Shaping a minibinder for the mRNA interferase ChpB

How does a small protein grip a surface where oily and aromatic side chains lie among charges and exposed backbone? It has to shield the greasy parts from water without leaving polar groups buried and unpaired. That was the problem posed by this site on ChpB, an mRNA interferase from Devosia. The structures and outcomes that follow came from a structural model, so take them as plausible predictions that no experiment has checked.

The target was this sequence: MVRKQAPERGDIYHLDLRPSSGREQTGKHYVLILTSRDYNLTHLPYVAPITTVGNASRAGGTYVSLSGAGTSVTGIIQLDQVKAVDLLARNGSKTGESVPATLMDDVLARFSSIFE

The starting binder, 75 residues long, was this one: QKFPGYSLKQMVPMFLYIYGGASKSLEKEKKRIIEFFKKQKKEEVVEEAKESMEKAKDVKDVQKLGEELLKKLEQ

Predicted structure:
């Protein structure tokens, strides 16, 4: 059976920045897909923004650096900015890169602290 | 303590769906859901969560039953 193409947990996507006012300002931003392929087929994926602003020095463990991940996309995964995003509406495009499984495990472990 | 910028209403679906399918162990997923509700200090919901998780046959069941519990928490 051929499965529909959908974002997978760990994938890095480009998104256009667009105000909700119906007038767009355009610009590309990177996000990390946090939810599984099966979920993303029927729901909006949860994503974490990747930013180059600031350092991974924020206290509390809400930031995870892509430094040393081996990806060409660099920056800081902002676990305090997670939200559901309509990738199609934001002109999302797959970068072709995914974070390594070991880093993804660390991201999930860090994010779990919000539930404690 | 919760992360800045997240309400409880936001955190529950995030917990359910970001971790759905992340563990290969059904029992670990069940325990994670039960511990989440324990930390909310809603004793009647904790007992319901335990009963619901006994019915779960796979991780998709855990997600669906957890979503149903979320709706009851919001009421």
């Amino acid at each position: 059976m051929v499965r529909k193409q959908a974002p997978e947990r760990g994938d890095i996507y480009h998104l256009d920045l667009r105000p909700s006012s119906g007038r767009e300002q355009t610009g590309k931003h990177y996000v990390l897909i946090l939810t599984s392929r099966d979920y993303n087929l029927t729901h909006l994926p949860y994503v974490a923004p990747i930013t180059t602003v600031g350092n991974a020095s924020r206290a509390g463990g809400t930031y995870v650096s892509l430094s040393g991940a081996g990806t060409s996309v660099t920056g800081i995964i902002q676990l305090d900015q997670v939200k559901a995003v309509d990738l199609l509406a934001r002109n999302g495009s797959k970068t072709g890169e995914s974070v390594p499984a070991t880093l993804m495990d660390d991201v999930l472990a860090r994010f779990s602290s919000i539930f404690e | 303590q919760k992360f800045p910028g997240y309400s409880l209403k936001q955190m529950v679906p995030m917990f359910l769906y970001i971790y759905g399918g992340a563990s290969k162990s059904l029992e670990k997923e069940k325990k994670r859901i039960i511990e989440f509700f324990k930390k909310q200090k809603k004793e009647e919901v904790v007992e319901e969560a335990k009963e619901s998780m006994e019915k779960a046959k796979d991780v998709k069941d855990v997600q669906k039953l957890g979503e149903e519990l979320l709706k009851k928490l919001e009421q």

Each step mutated the running best, which at first was that starting design. Let us begin with Y19F, in the binder's first helix. The tyrosine lay against target L108, F111, S112 and F115, and hydrogen-bonded to the backbone of L108 and S112. Judged against the running best, the variant's predicted hold was neither firmer nor looser, so the tyrosine stayed. Phenylalanine kept the same neighbours without the hydrogen bonds, and binder Y17 gained contact with target Y46. Here the hydroxyl seemed dispensable.

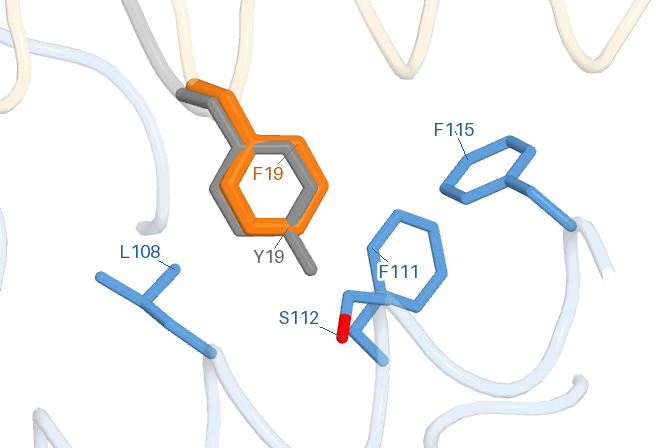
Y19F beside target L108, F111, S112 and F115, with the old side chain gray, the new one orange and the target's residues blue. In every panel, a dashed line is a polar contact in that particular model; the discussion ignores those that don't recur across predictions.

The next step paired M14Q in the first helix with F36I in the second. The methionine had nestled among target Y46, V82 and F111, while the phenylalanine touched target F115. The pair left a far weaker predicted binder, with no reliable placement on the target, and was dropped. A polar amide may have suited those oily neighbours poorly, but the two effects could not be separated.

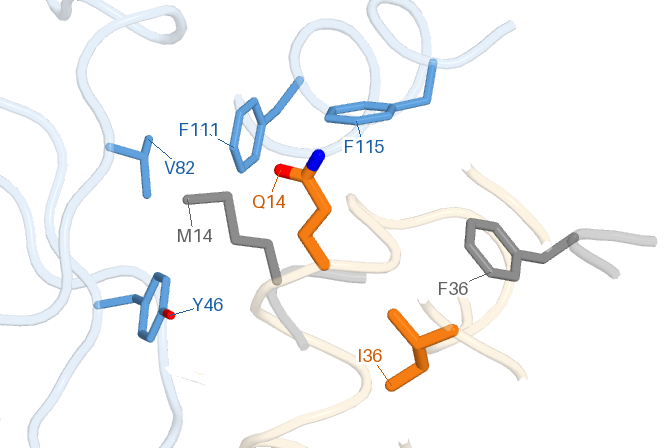
M14Q and F36I with target Y46, V82, F111 and F115.

Then M14V was modelled alone, again facing target Y46, V82 and F111. It appeared to impair predicted binding severely and was discarded. No trustworthy complex emerged. Valine is short and branches next to the backbone, so it probably lacked methionine's reach and sat less comfortably in a helix.

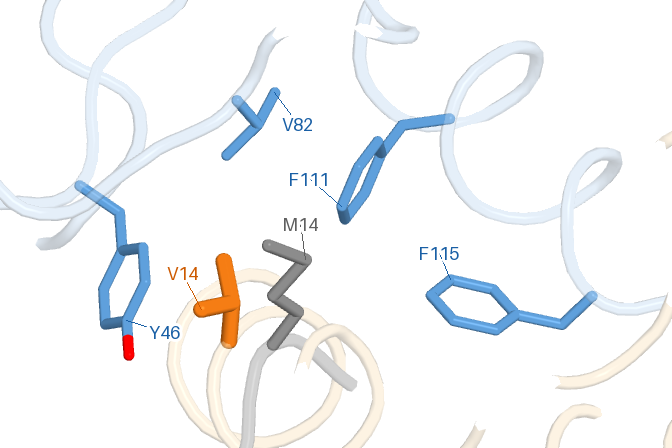
M14V with target Y46, V82, F111 and F115.

What about M14L, which offered the same target residues a side chain nearer methionine's size? The computed hold was far looser than that of the running best, and methionine remained. The binder's position was again uncertain. Greasiness and volume were apparently insufficient, perhaps because a forked side chain could not follow the path of a flexible, unbranched one.

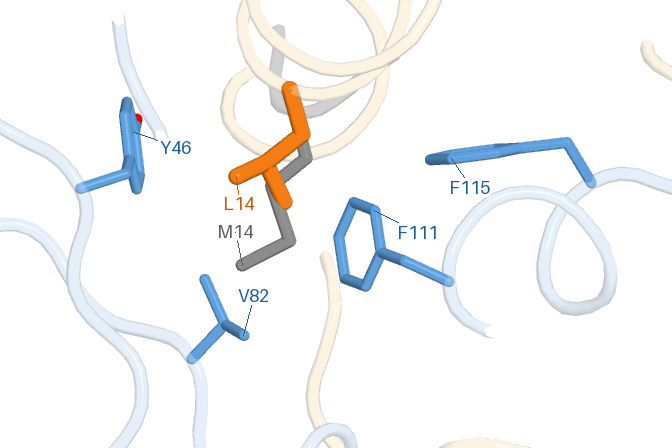
M14L with target Y46, V82, F111 and F115.

One turn along the helix, Y17L replaced a ring that had rested on target Y39. This made for a much weaker binder in the prediction, and it was set aside. With no dependable pose to inspect, we can only infer that a broad aromatic face suited the target's tyrosine better than leucine did.

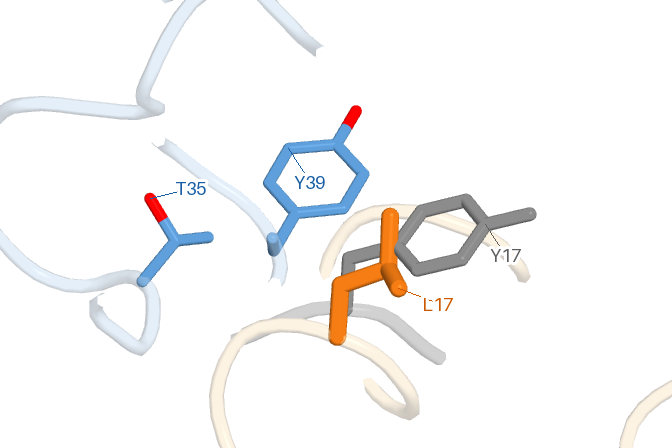
Y17L with target T35 and Y39.

F15D, also in the first helix, put aspartate where a phenylalanine had met target F115. The mutation was predicted to impair binding greatly and was not kept. The model could not place this variant with confidence. Losing the ring contact and bringing a water-loving carboxylate against a nonpolar surface were both likely costs.

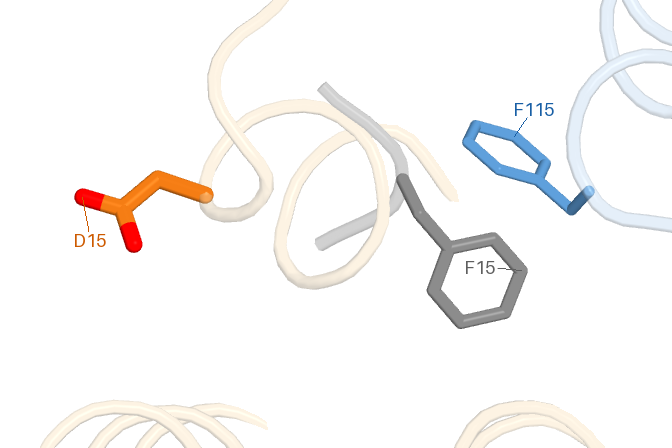
F15D laid onto the earlier design's pose, with target F115.

M14R brought a long, unbranched, charged side chain to methionine's place among target Y46, V82 and F111. Compared with the running best, its expected hold was far looser, and it was rejected. No convincing pose was found. Burying a charge was probably expensive, and together the variants suggested that this spot needed something both slender and nonpolar.

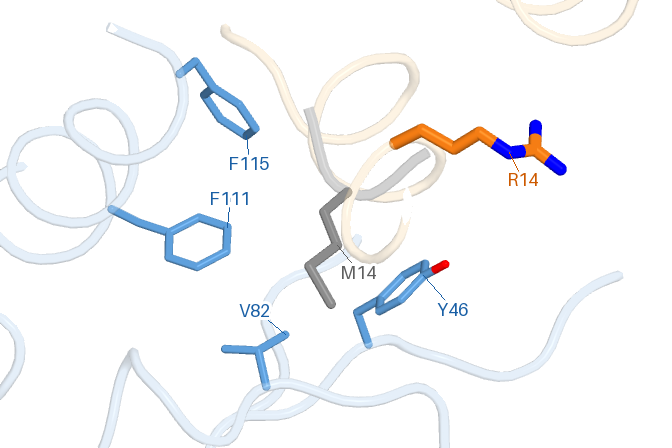
M14R laid onto the earlier design's pose, with target Y46, V82, F111 and F115.

The following step combined M11L and Y19F in the first helix. The methionine had touched target I114 and F115, and the tyrosine had bonded to the backbone of target L108 and S112. The result was predicted to be an equally good binder, so the starting design stood. Leucine kept only target F115, while phenylalanine retained L108, F111 and S112 but lost F115 and the hydrogen bonds. Binder Y17 again reached target Y46, possibly offsetting those losses.

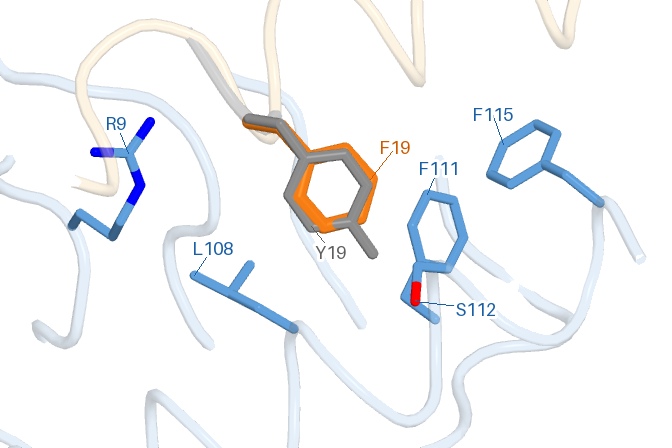
Y19F with target R9, L108, F111, S112 and F115.

G20L changed the loop just past the first helix, where glycine's backbone had hydrogen-bonded to target R9. When modelled, it appeared to enhance binding, and it became the running best. Yet leucine made no persistent contact with the target. The backbone of binder Y17 now bonded to target R9, while binder Y6 lost target F111 and binder Y19 lost target L108. These contacts did not explain the gain, although replacing a flexible glycine may have steadied the loop.

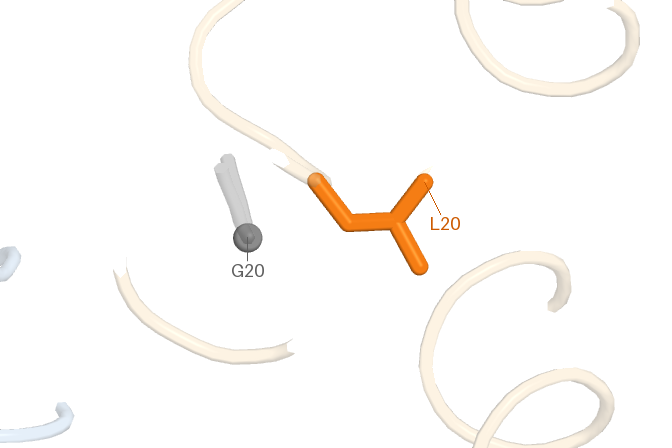
G20L, with no target residue close enough to be drawn.

On this new background came Y19F, with the tyrosine now resting against target S112 and F115. The predicted hold was looser than that of the running best, so tyrosine was retained. Phenylalanine touched target L108 and S112. Binder Y17 lost its bond to target R9, binder Y6 traded packing against target I114 for V82, and binder F15 gained target S112. A mutation tolerated earlier thus carried a cost, perhaps because the altered loop had changed how the ring was seated.

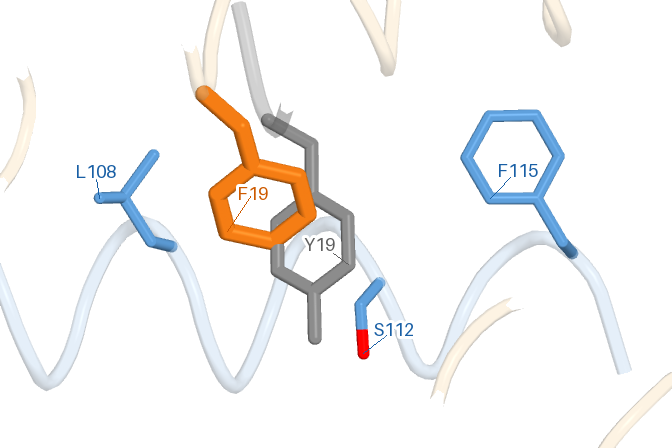
Y19F with target L108, S112 and F115.

I18F enlarged a first-helix residue that had fitted against target L34, Y46 and F111, its backbone bonded to target R9. It left a far weaker computed binder and was abandoned. There was no reliable bound arrangement. The rigid ring was probably too bulky for the space that isoleucine had filled.

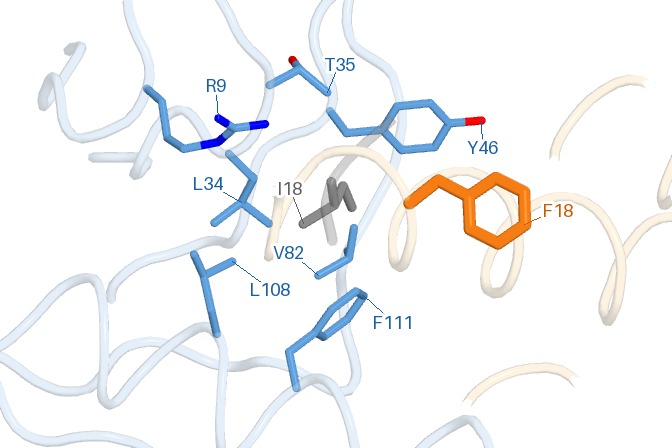
I18F laid onto the earlier design's pose, with target R9, L34, T35, Y46, V82, L108 and F111.

Next, M11K was modelled together with K60P. The methionine had lain against target I114 and F115, whereas the lysine in the binder's fourth helix had no lasting target contact. The pair was predicted to enhance binding greatly, and both mutations joined G20L in the running best. Binder K11 kept methionine's neighbours and added a hydrogen bond to the backbone of target I114, plausibly using its carbon chain for packing and its amine for bonding. Binder P60 had no steady partner on the target.

The whole pose also shifted. Binder Y6 regained target F111, binder Y17 met target Y46, and binder Y19 bonded again to the backbone of target L108. In exchange, binder M14, Y17 and Y19 lost their contacts with target F111, R9 and F115, respectively. Proline might have encouraged this reseating by constraining the backbone, but neither mutation could be credited alone.

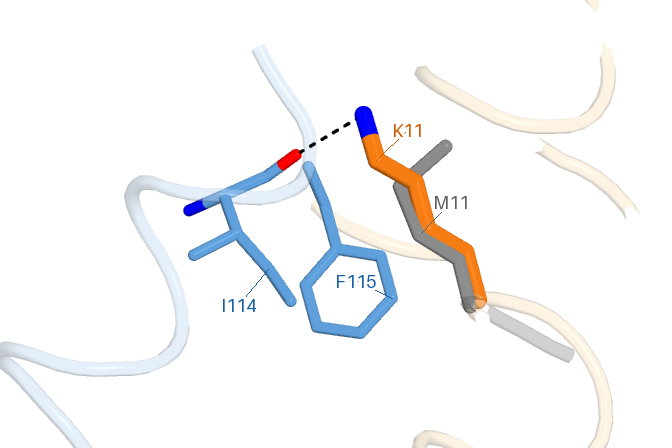
M11K with target I114 and F115.

Y6L altered the loop before the first helix. The tyrosine had hydrogen-bonded to the target backbone from L79 through V82 and leaned on D80, V82, F111 and I114. Against the running best, the modelled hold was about as firm, and tyrosine stayed. Leucine only grazed target I114, while binder S23 gained a hydrogen bond to target D105. The tyrosine's network may have been worth less than it looked, since water can also satisfy exposed backbone.

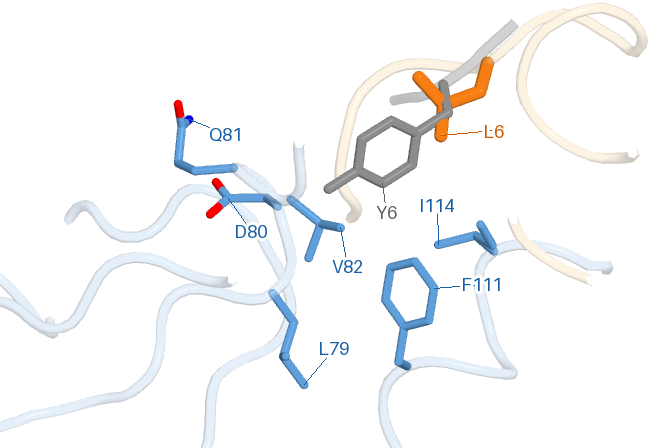
Y6L with target L79, D80, Q81, V82, F111 and I114.

L20V and L26R both fell in the loop after the first helix. In the shifted pose, the backbone of binder L20 had bonded to target R9, and binder L26 had covered target L108 and A109. The mutations left an equally good predicted binder and were not carried forward. Valine preserved the backbone bond. Arginine still touched target L108 and formed a salt bridge with D105, along with a hydrogen bond to its backbone. Binder M14 and Y19 recovered target F111 and F115, respectively, but binder S25 lost its bond to target D105, and binder E29 and I33 left target S112. The gains and losses seemingly cancelled.

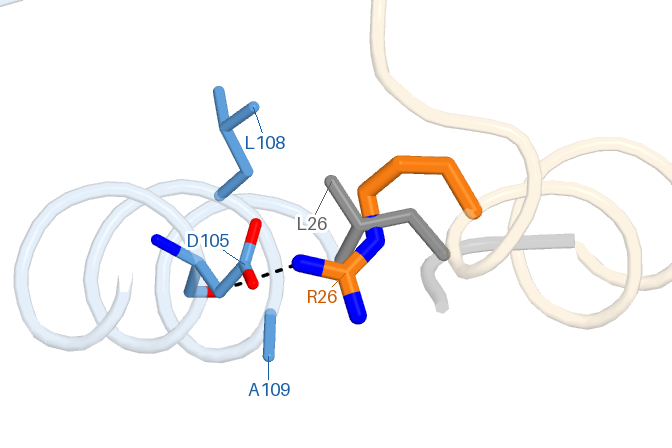
L26R with target D105, L108 and A109.

Another step joined Y6L, removing the tyrosine that bonded to target L79 through V82, with P13F, replacing a first-helix proline that brushed target Y46. In the model this appeared to impair binding, and it was dropped. Phenylalanine settled against target Y46, leucine skimmed target I114, and binder F3 gained target F111. Since Y6L alone had been neutral, P13F or the combination was the likely cause, though the added contacts did not reveal why.

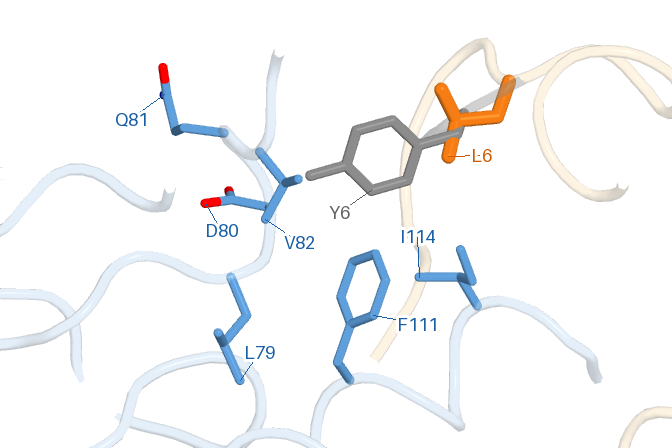
Y6L with target L79, D80, Q81, V82, F111 and I114.

F3R changed a loop residue near the binder's amino terminus, which by then made only glancing contact with target G60. The predicted hold was neither firmer nor looser, and the running best was unchanged. Arginine found no regular partner, suggesting that this position contributed little in this pose.

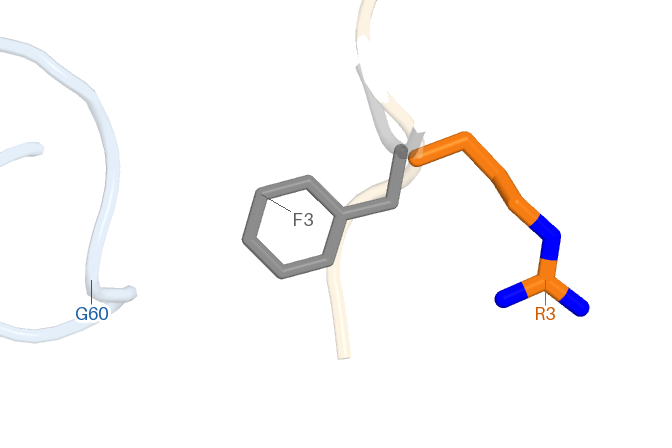
F3R with target G60.

K11L replaced the lysine that had touched target I114 and F115 and bonded to the I114 backbone. It left a binder computed to be about as good, so lysine remained. Leucine contacted only target F115. The lysine's hydrogen bond therefore seemed inessential, hinting that the earlier gain owed something to K60P or the shifted pose.

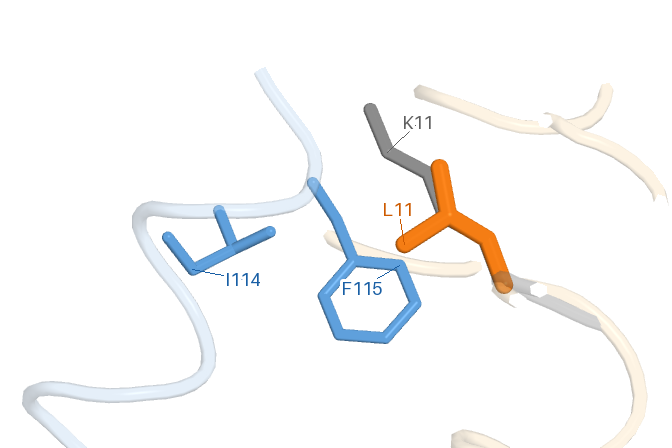
K11L with target I114 and F115.

The best design overall carried G20L, M11K and K60P. Its interface was modelled with confidence, and it was predicted to bind far better than the starting design.

Its sequence was: QKFPGYSLKQKVPMFLYIYLGASKSLEKEKKRIIEFFKKQKKEEVVEEAKESMEKAKDVPDVQKLGEELLKKLEQ

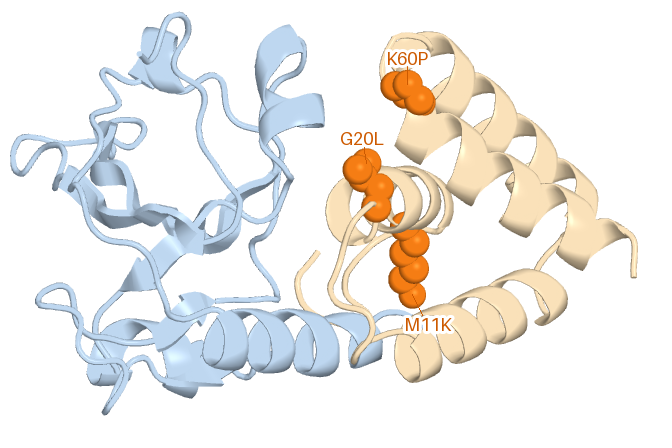
The final complex, with the target pale blue, the binder pale orange and the side chains that differ from the start as orange spheres.

So what did this target want? The predictions favored a first helix with closely fitted nonpolar side chains: a slender methionine at binder position 14 against target Y46 and V82, isoleucine at 18 against target L34, Y46 and F111, and aromatic rings at 15 and 17 against target F115 and Y39. They favored tyrosine at binder position 19 once leucine had replaced glycine at 20, and the best pose offered backbone hydrogen bonds to target R9.

They also favored lysine at binder position 11 together with proline at 60, though leucine then served equally at 11, and positions 3, 6 and 26 tolerated the replacements tried, with the exception of Y6L paired with P13F. What they most disfavored was disturbing the binder's central helix face: branching or charge at 14, an acid at 15, loss of the ring at 17, or extra bulk at 18.